# Fitting a minibinder to a Bacillus group-specific protein

How can a small helical protein cover hydrophobic side chains while satisfying the backbone groups and charges among them? That is the problem this site on a group-specific protein from Bacillus poses for a 64-residue minibinder.

Target sequence: MGTEMKINRYKGTVRDSSSPVLIEKSEQILVQNGQNQYLSMNMEYNKFDIRTIHVTNDKDIESIISIFDKKQNGLQIYKSNQEKKTYDILAIPCEDKDTTSAAHVFIENKGNEPALFTIIIKAVSLQ

Starting binder and initial lead: QKYLSDKEFKNMALIFGFNGVDYSEAEELWNRGEYRAAQELALKIAKEKGFPEYFLRFIRRRLQ

Predicted starting complex, target first:
Amino acid sequence: MGTEMKINRYKGTVRDSSSPVLIEKSEQILVQNGQNQYLSMNMEYNKFDIRTIHVTNDKDIESIISIFDKKQNGLQIYKSNQEKKTYDILAIPCEDKDTTSAAHVFIENKGNEPALFTIIIKAVSLQ
Amino acid sequence: QKYLSDKEFKNMALIFGFNGVDYSEAEELWNRGEYRAAQELALKIAKEKGFPEYFLRFIRRRLQ
């Protein structure tokens, strides 16, 4: 379950048009050395722009990650081309659907010990 | 702003690459400063390759 922070709408939102809502989700997942793990980060909105995806771990080990807009047959939003200890990914605008959407993150621990990965997604709702 | 930012265009171009789509002609247009032509070509490519509508809207939002 991620940490969520919502920004209150600016003045006049109800009368002027939709206002962006800042979405922040944070999840942690333990990934054993040499293993792949999957994480679905539910954004609680059907329409949103992912602005940044930040990935770190508590052992400062290297990893390979991939991110899709769907678990299967999805558009690949990010794919590691080299092993990195941290990621700060500038993501592309969101899926415009009426259904619940999630960021689908796959993490491979390339290190020699288990590590607790923290994934933080910051997004903006597209009401 | 009249066009995607350099950052927005780069992110779009990365998505093409992640999905195995050749975007090099659009990138060359962008690097020459032909921003509208680059975005129009990127939109055409994305449509032809069946990219999701939200991706097409992302490209299109600055062409109107």
């Amino acid at each position: 379950m991620g940490t969520e922070m919502k920004i209150n709408r600016y003045k006049g939102t109800v009368r002027d048009s939709s206002s962006p809502v800042l979405i922040e989700k944070s999840e942690q997942i333990l990934v054993q050395n040499g293993q792949n793990q999957y994480l679905s980060m539910n954004m609680e909105y059907n329409k949103f722009d992912i602005r940044t995806i930040h990935v770190t771990n508590d052992k400062d080990i290297e990893s390979i990650i991939s991110i899709f807009d769907k678990k299967q047959n999805g558009l690949q939003i990010y794919k590691s081309n080299q092993e990195k200890k941290t990621y700060d990914i500038l993501a592309i605008p969101c899926e415009d659907k009426d259904t619940t959407s999630a960021a689908h993150v796959f993490i491979e621990n390339k290190g020699n010990e288990p590590a607790l990965f923290t994934i933080i997604i910051k997004a903006v709702s597209l009401q | 702003q009249k066009y995607l930012s350099d950052k927005e265009f780069k992110n779009m171009a990365l998505i093409f690459g992640f999905n195995g789509v050749d975007y090099s002609e659009a990138e060359e247009l962008w690097n020459r400063g032909e921003y509208r032509a680059a975005q129009e070509l990127a939109l055409k490519i994305a449509k032809e390759k069946g990219f999701p509508e939200y991706f097409l809207r992302f490209i299109r939002r600055r062409l109107q």

All structures and effects on binding described here come from computer prediction, with none measured in a laboratory.

## M12I

Problem: What happens when methionine 12, in binder helix 1, becomes isoleucine?

Solution: The candidate ranks worse. M12 only grazes target I92, yet with I12 the binder cannot be placed reliably. So small a contact hardly explains the result.

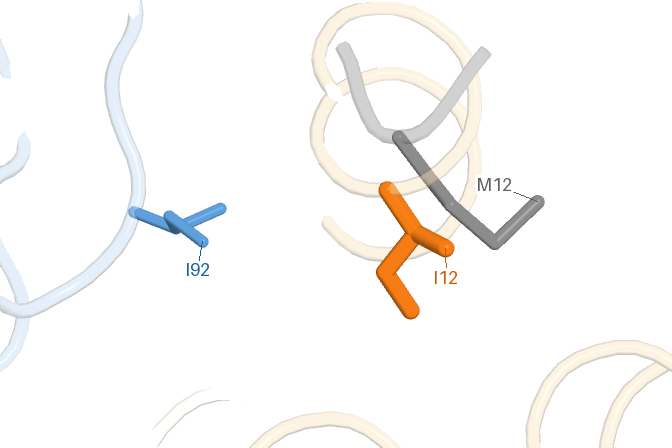
M12I beside target I92, with the old side chain gray, the new one orange and the target blue. Here and below, any dashes link polar atoms that lie close in one sampled model; the discussion ignores those that don't recur across predictions.

## F18Y

Problem: How does adding a hydroxyl to F18, in helix 1, affect the binder?

Solution: F18Y comes out far ahead in the prediction and becomes the current lead. Both rings lie against target Q76, I77, Y78 and K79. The hydroxyl may suit the polar groups there, though the unchanged contacts leave this uncertain.

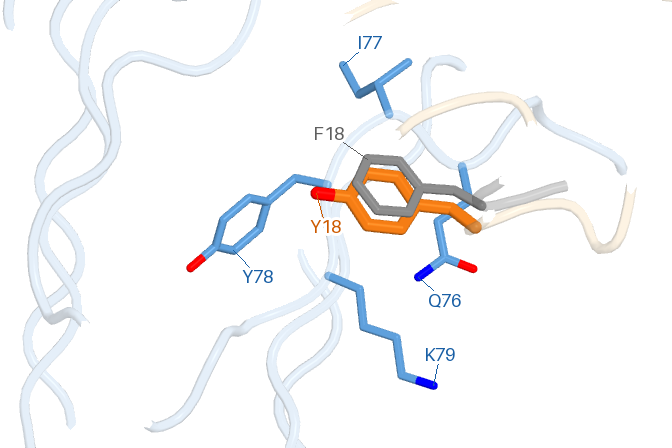
F18Y with target Q76, I77, Y78 and K79.

## Y54S

Problem: What if Y54, in binder helix 4, shrinks to serine?

Solution: The mutation is predicted to be strongly deleterious. Tyrosine hydrogen-bonds to target D69 and rests against P93, C94 and E95. Serine scarcely reaches this patch, suggesting that a hydroxyl on a short side chain is insufficient.

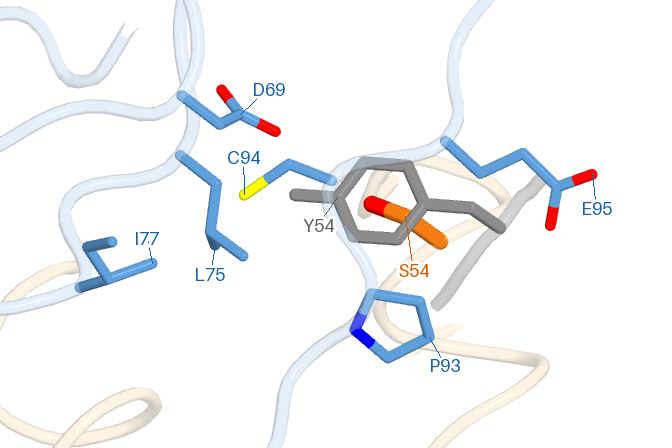
Y54S with target D69, P93, C94 and E95.

## F51Y and Y54A

Problem: How does the binder fare with F51Y in a loop and Y54A in helix 4?

Solution: It ranks far worse. F51 lay against target L75 and Y54 bonded to target D69, but now no dependable arrangement emerges. Losing the ring at 54 is a plausible cause, although neither mutation is isolated here.

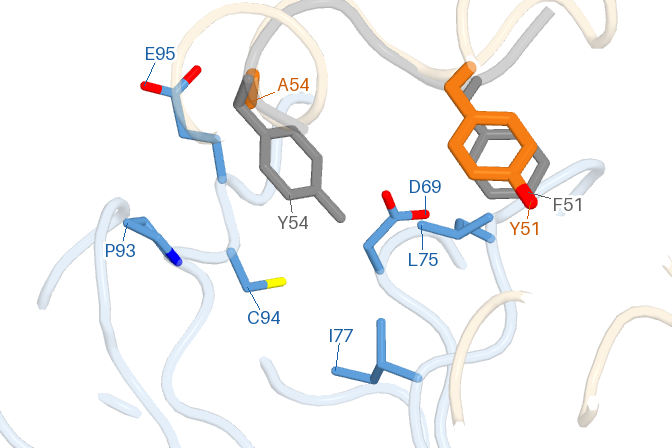
F51Y and Y54A laid onto the earlier design's pose, near target D69, L75 and P93.

## R62Y

Problem: What does exchanging the binder's loop arginine 62 for tyrosine do?

Solution: R62Y is predicted to be beneficial and joins F18Y in the current lead. Neither residue touches the target consistently. Binder N11 gains a hydrogen bond to the backbone of target A91, so the effect may be indirect.

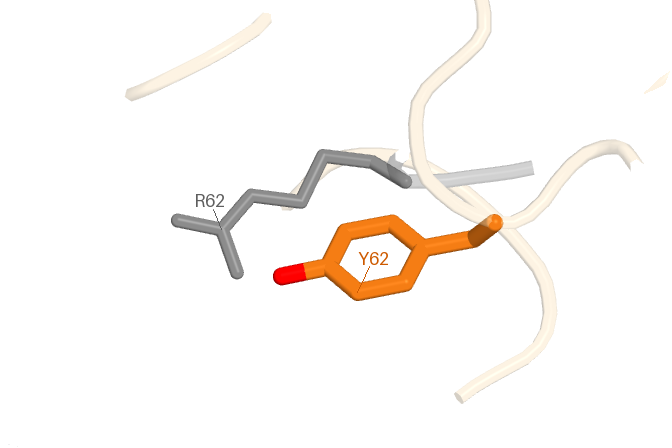
R62Y, with no target residue close enough to draw.

## N11I and Y54N

Problem: What follows from pairing N11I in helix 1 with Y54N?

Solution: The pair is predicted to destabilize the complex greatly. Isoleucine loses the bond to target A91. N54 bonds to target D69 and the P93 backbone but gives up packing against C94, E95 and K97. Either loss could contribute.

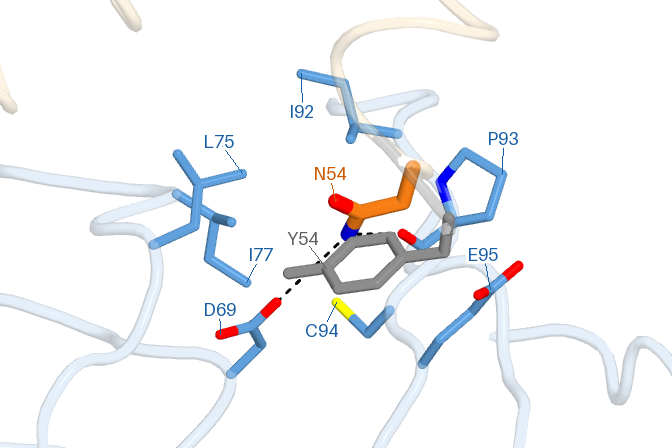
Y54N with target D69, I92 and P93.

## N19F

Problem: How does phenylalanine compare with asparagine at position 19 of helix 1?

Solution: N19F comes out far behind in the prediction. Asparagine fits against target L75 and Q76 and hydrogen-bonds to the Q76 backbone. A phenyl ring cannot make that bond, which may be why the binder's placement becomes uncertain.

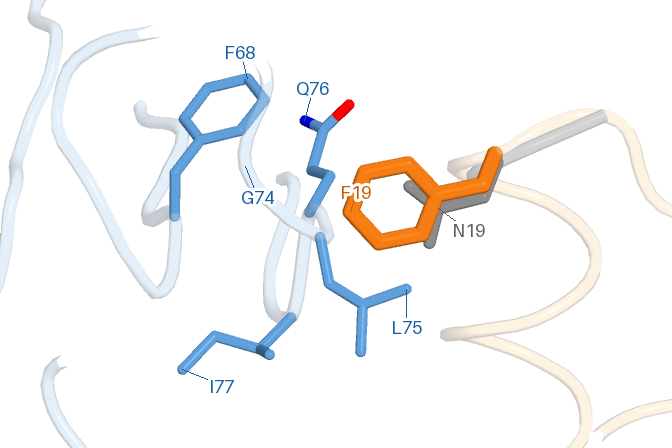
N19F laid onto the earlier design's pose, near target G74, L75 and Q76.

## Y54F

Problem: What happens if binder Y54 loses just its hydroxyl?

Solution: Y54F ranks far worse. The ring still meets target D69 and P93, but the D69 hydrogen bond disappears, along with contacts to C94, E95 and K97. The hydroxyl probably helps position the ring.

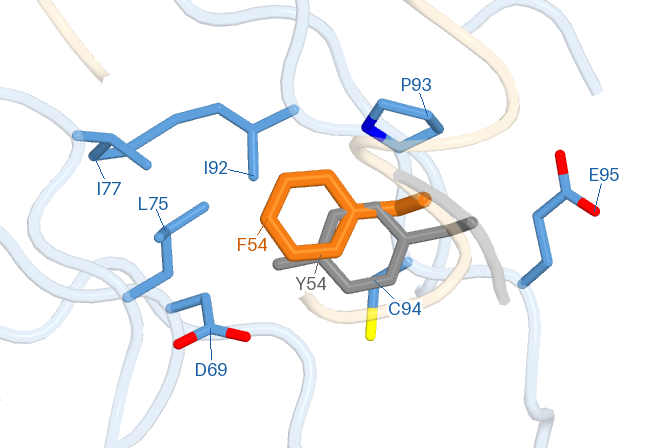
Y54F with target D69, L75, I92 and P93.

## N11Y and I15L

Problem: How do N11Y and I15L act together in helix 1?

Solution: They are predicted to be very harmful. Y11 leans on target I92 without the A91 backbone bond, and L15 only brushes target L75 and I77, where isoleucine sat closely. Their separate effects are unresolved.

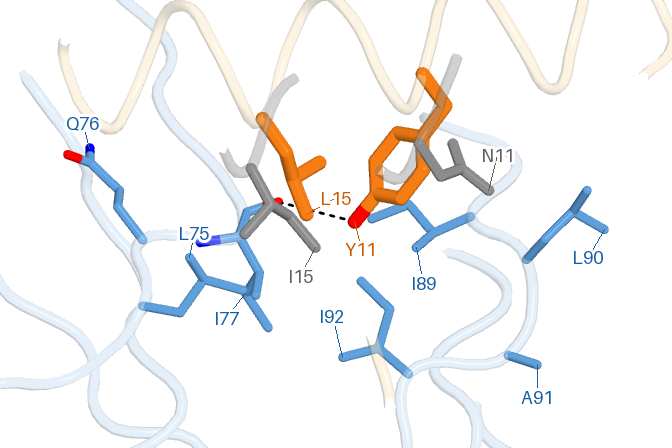
N11Y and I15L with target L75, I77, A91 and I92.

## K7I and Y23S

Problem: What comes of combining K7I in helix 1 with Y23S in a loop?

Solution: The candidate ranks better, and both mutations enter the current lead. Lysine met target L90, whereas isoleucine spans I89, L90 and A91, and binder N11 gains packing nearby. Position 23 makes no lasting contact either way. Added hydrophobic coverage is a plausible reason, but the credit belongs to the pair.

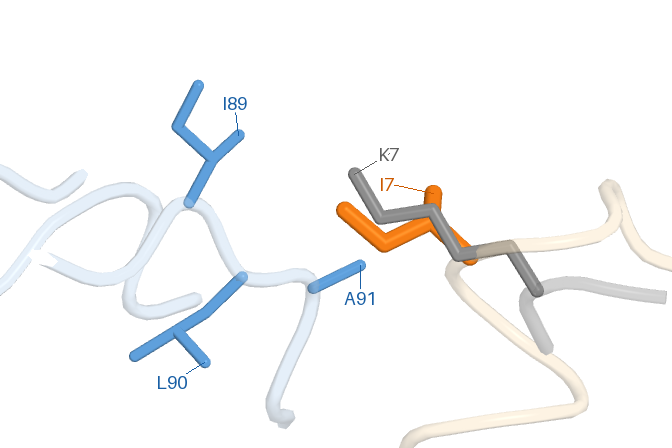
K7I with target I89, L90 and A91.

## Y54A

Problem: How does the current lead respond to Y54A alone?

Solution: It falls far behind in the prediction. Alanine keeps only the contact with target E95, and its methyl group presumably cannot replace the ring's broad packing or the bond to D69.

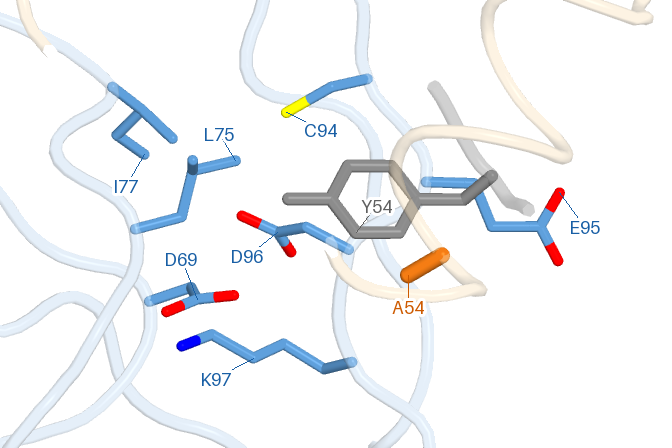
Y54A with target D69, C94, E95 and K97.

## N11L

Problem: What if binder N11 becomes leucine, similar in size but nonpolar?

Solution: N11L is predicted to be deleterious. Leucine still meets target L90 and A91 but loses the backbone bond, while binder I7 parts from target I89 and L90. The amide seems to help seat this end of the helix.

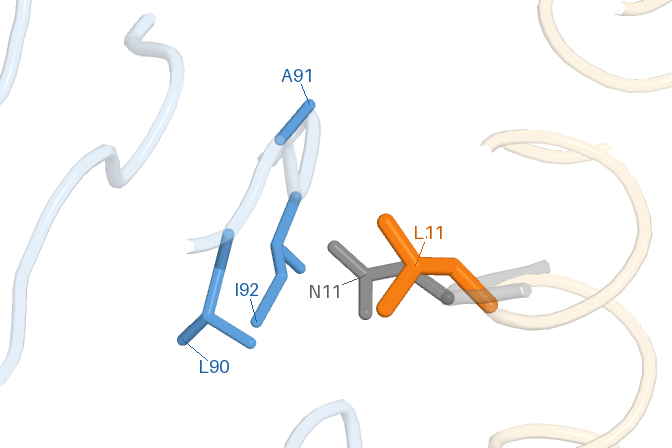
N11L with target L90, A91 and I92.

## Y54N

Problem: What does Y54N do to the binder on its own?

Solution: The candidate ranks far worse. Asparagine hydrogen-bonds to target D69 and the P93 backbone, but tyrosine's packing is gone. Together with Y54F, this suggests that the position needs both a ring and a polar tip.

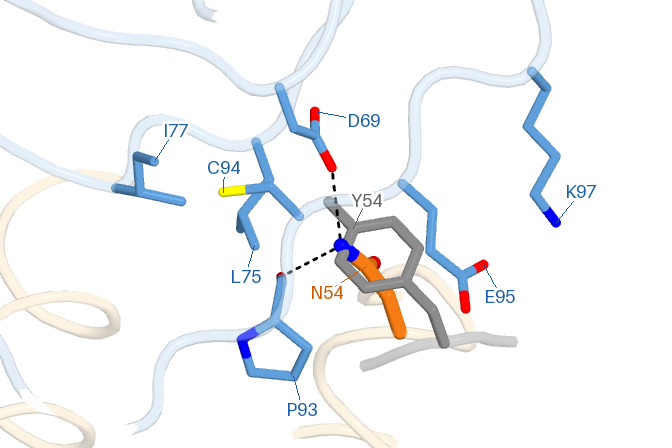
Y54N with target D69, P93, E95 and K97.

## I15Y and Y54R

Problem: What is the effect of I15Y in helix 1 with Y54R in helix 4?

Solution: The pair is predicted to destabilize the complex severely. I15 covered target L75 and I77, and Y54 bonded to target D69. The candidate has no trustworthy placement, so contacts cannot show which mutation matters more.

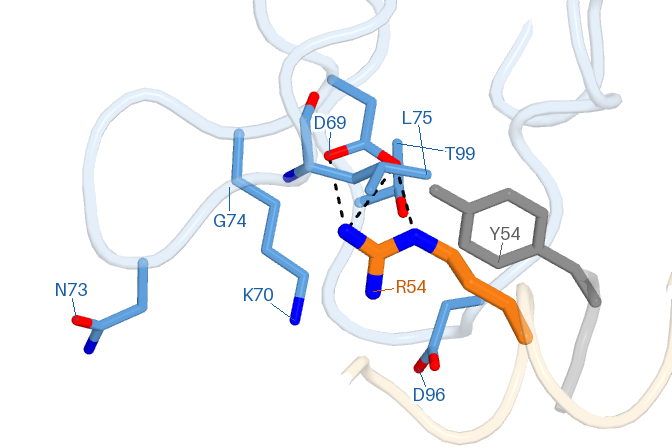
Y54R with target D69, L75 and D96.

## F51V

Problem: What happens when the binder's loop residue F51 shrinks to valine?

Solution: F51V is predicted to be neutral, and the current lead keeps phenylalanine. Valine loses contact with target L75, but binder F55 picks it up, perhaps compensating.

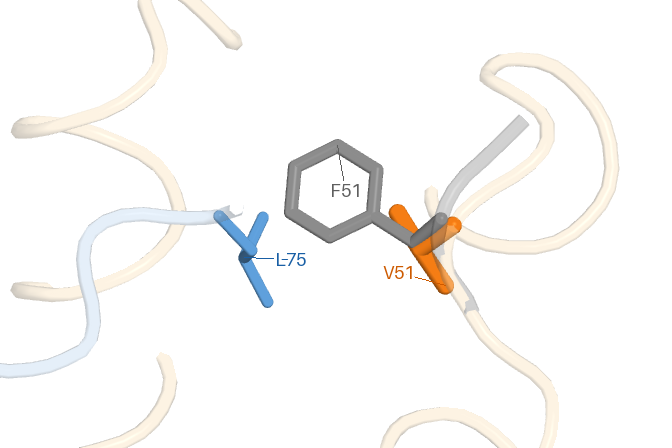
F51V with target L75.

## F58V

Problem: How does valine fare in place of F58 in helix 4?

Solution: F58V ranks worse. Both side chains meet target P93, but binder N11 loses packing against target L90 and A91. The larger ring may help hold the binder's orientation.

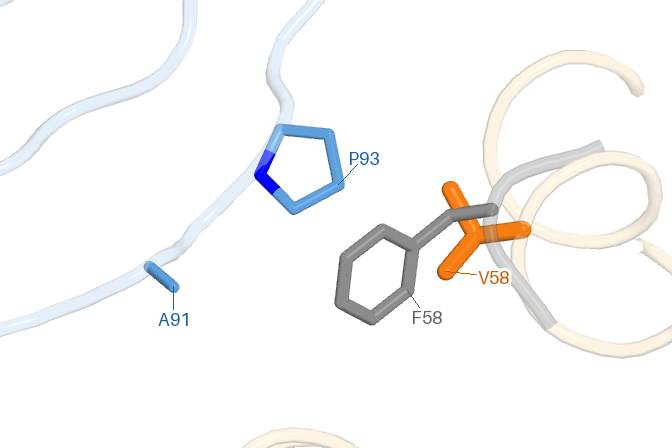
F58V with target A91 and P93.

## What the target wants

The best design carries K7I, F18Y, Y23S and R62Y, and comes out far ahead of the start, with a confidently predicted interface.

Final sequence: QKYLSDIEFKNMALIFGYNGVDSSEAEELWNRGEYRAAQELALKIAKEKGFPEYFLRFIRRYLQ

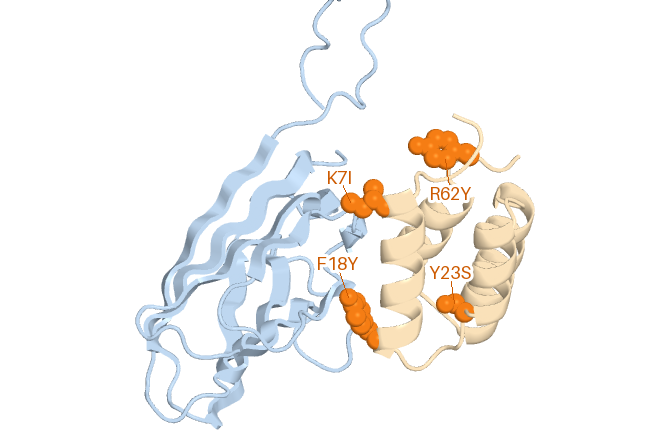
The final complex, with the target pale blue, the binder pale orange and side chains that differ from the start as orange spheres.

Along binder helix 1, the predictions favor tyrosine at 18, which in the final model covers target Q76 through K79 and hydrogen-bonds to the K79 backbone. They also favor asparagines at 11 and 19, bonded to the target backbone at A91 and Q76. Isoleucines at 7 and 15 cover hydrophobic patches, though neither position is varied alone.

In helix 4, they favor tyrosine at 54, which combines a bond to target D69 with packing along P93 to E95, and phenylalanine over valine at 58. In the loops, position 51 tolerates valine, and tyrosine is preferred to arginine at 62 without a clear structural reason.

The changes to avoid, by these predictions, are isoleucine at 12, hydrophobic replacements for the backbone-bonding asparagines, and loss of either the ring or the hydroxyl at 54.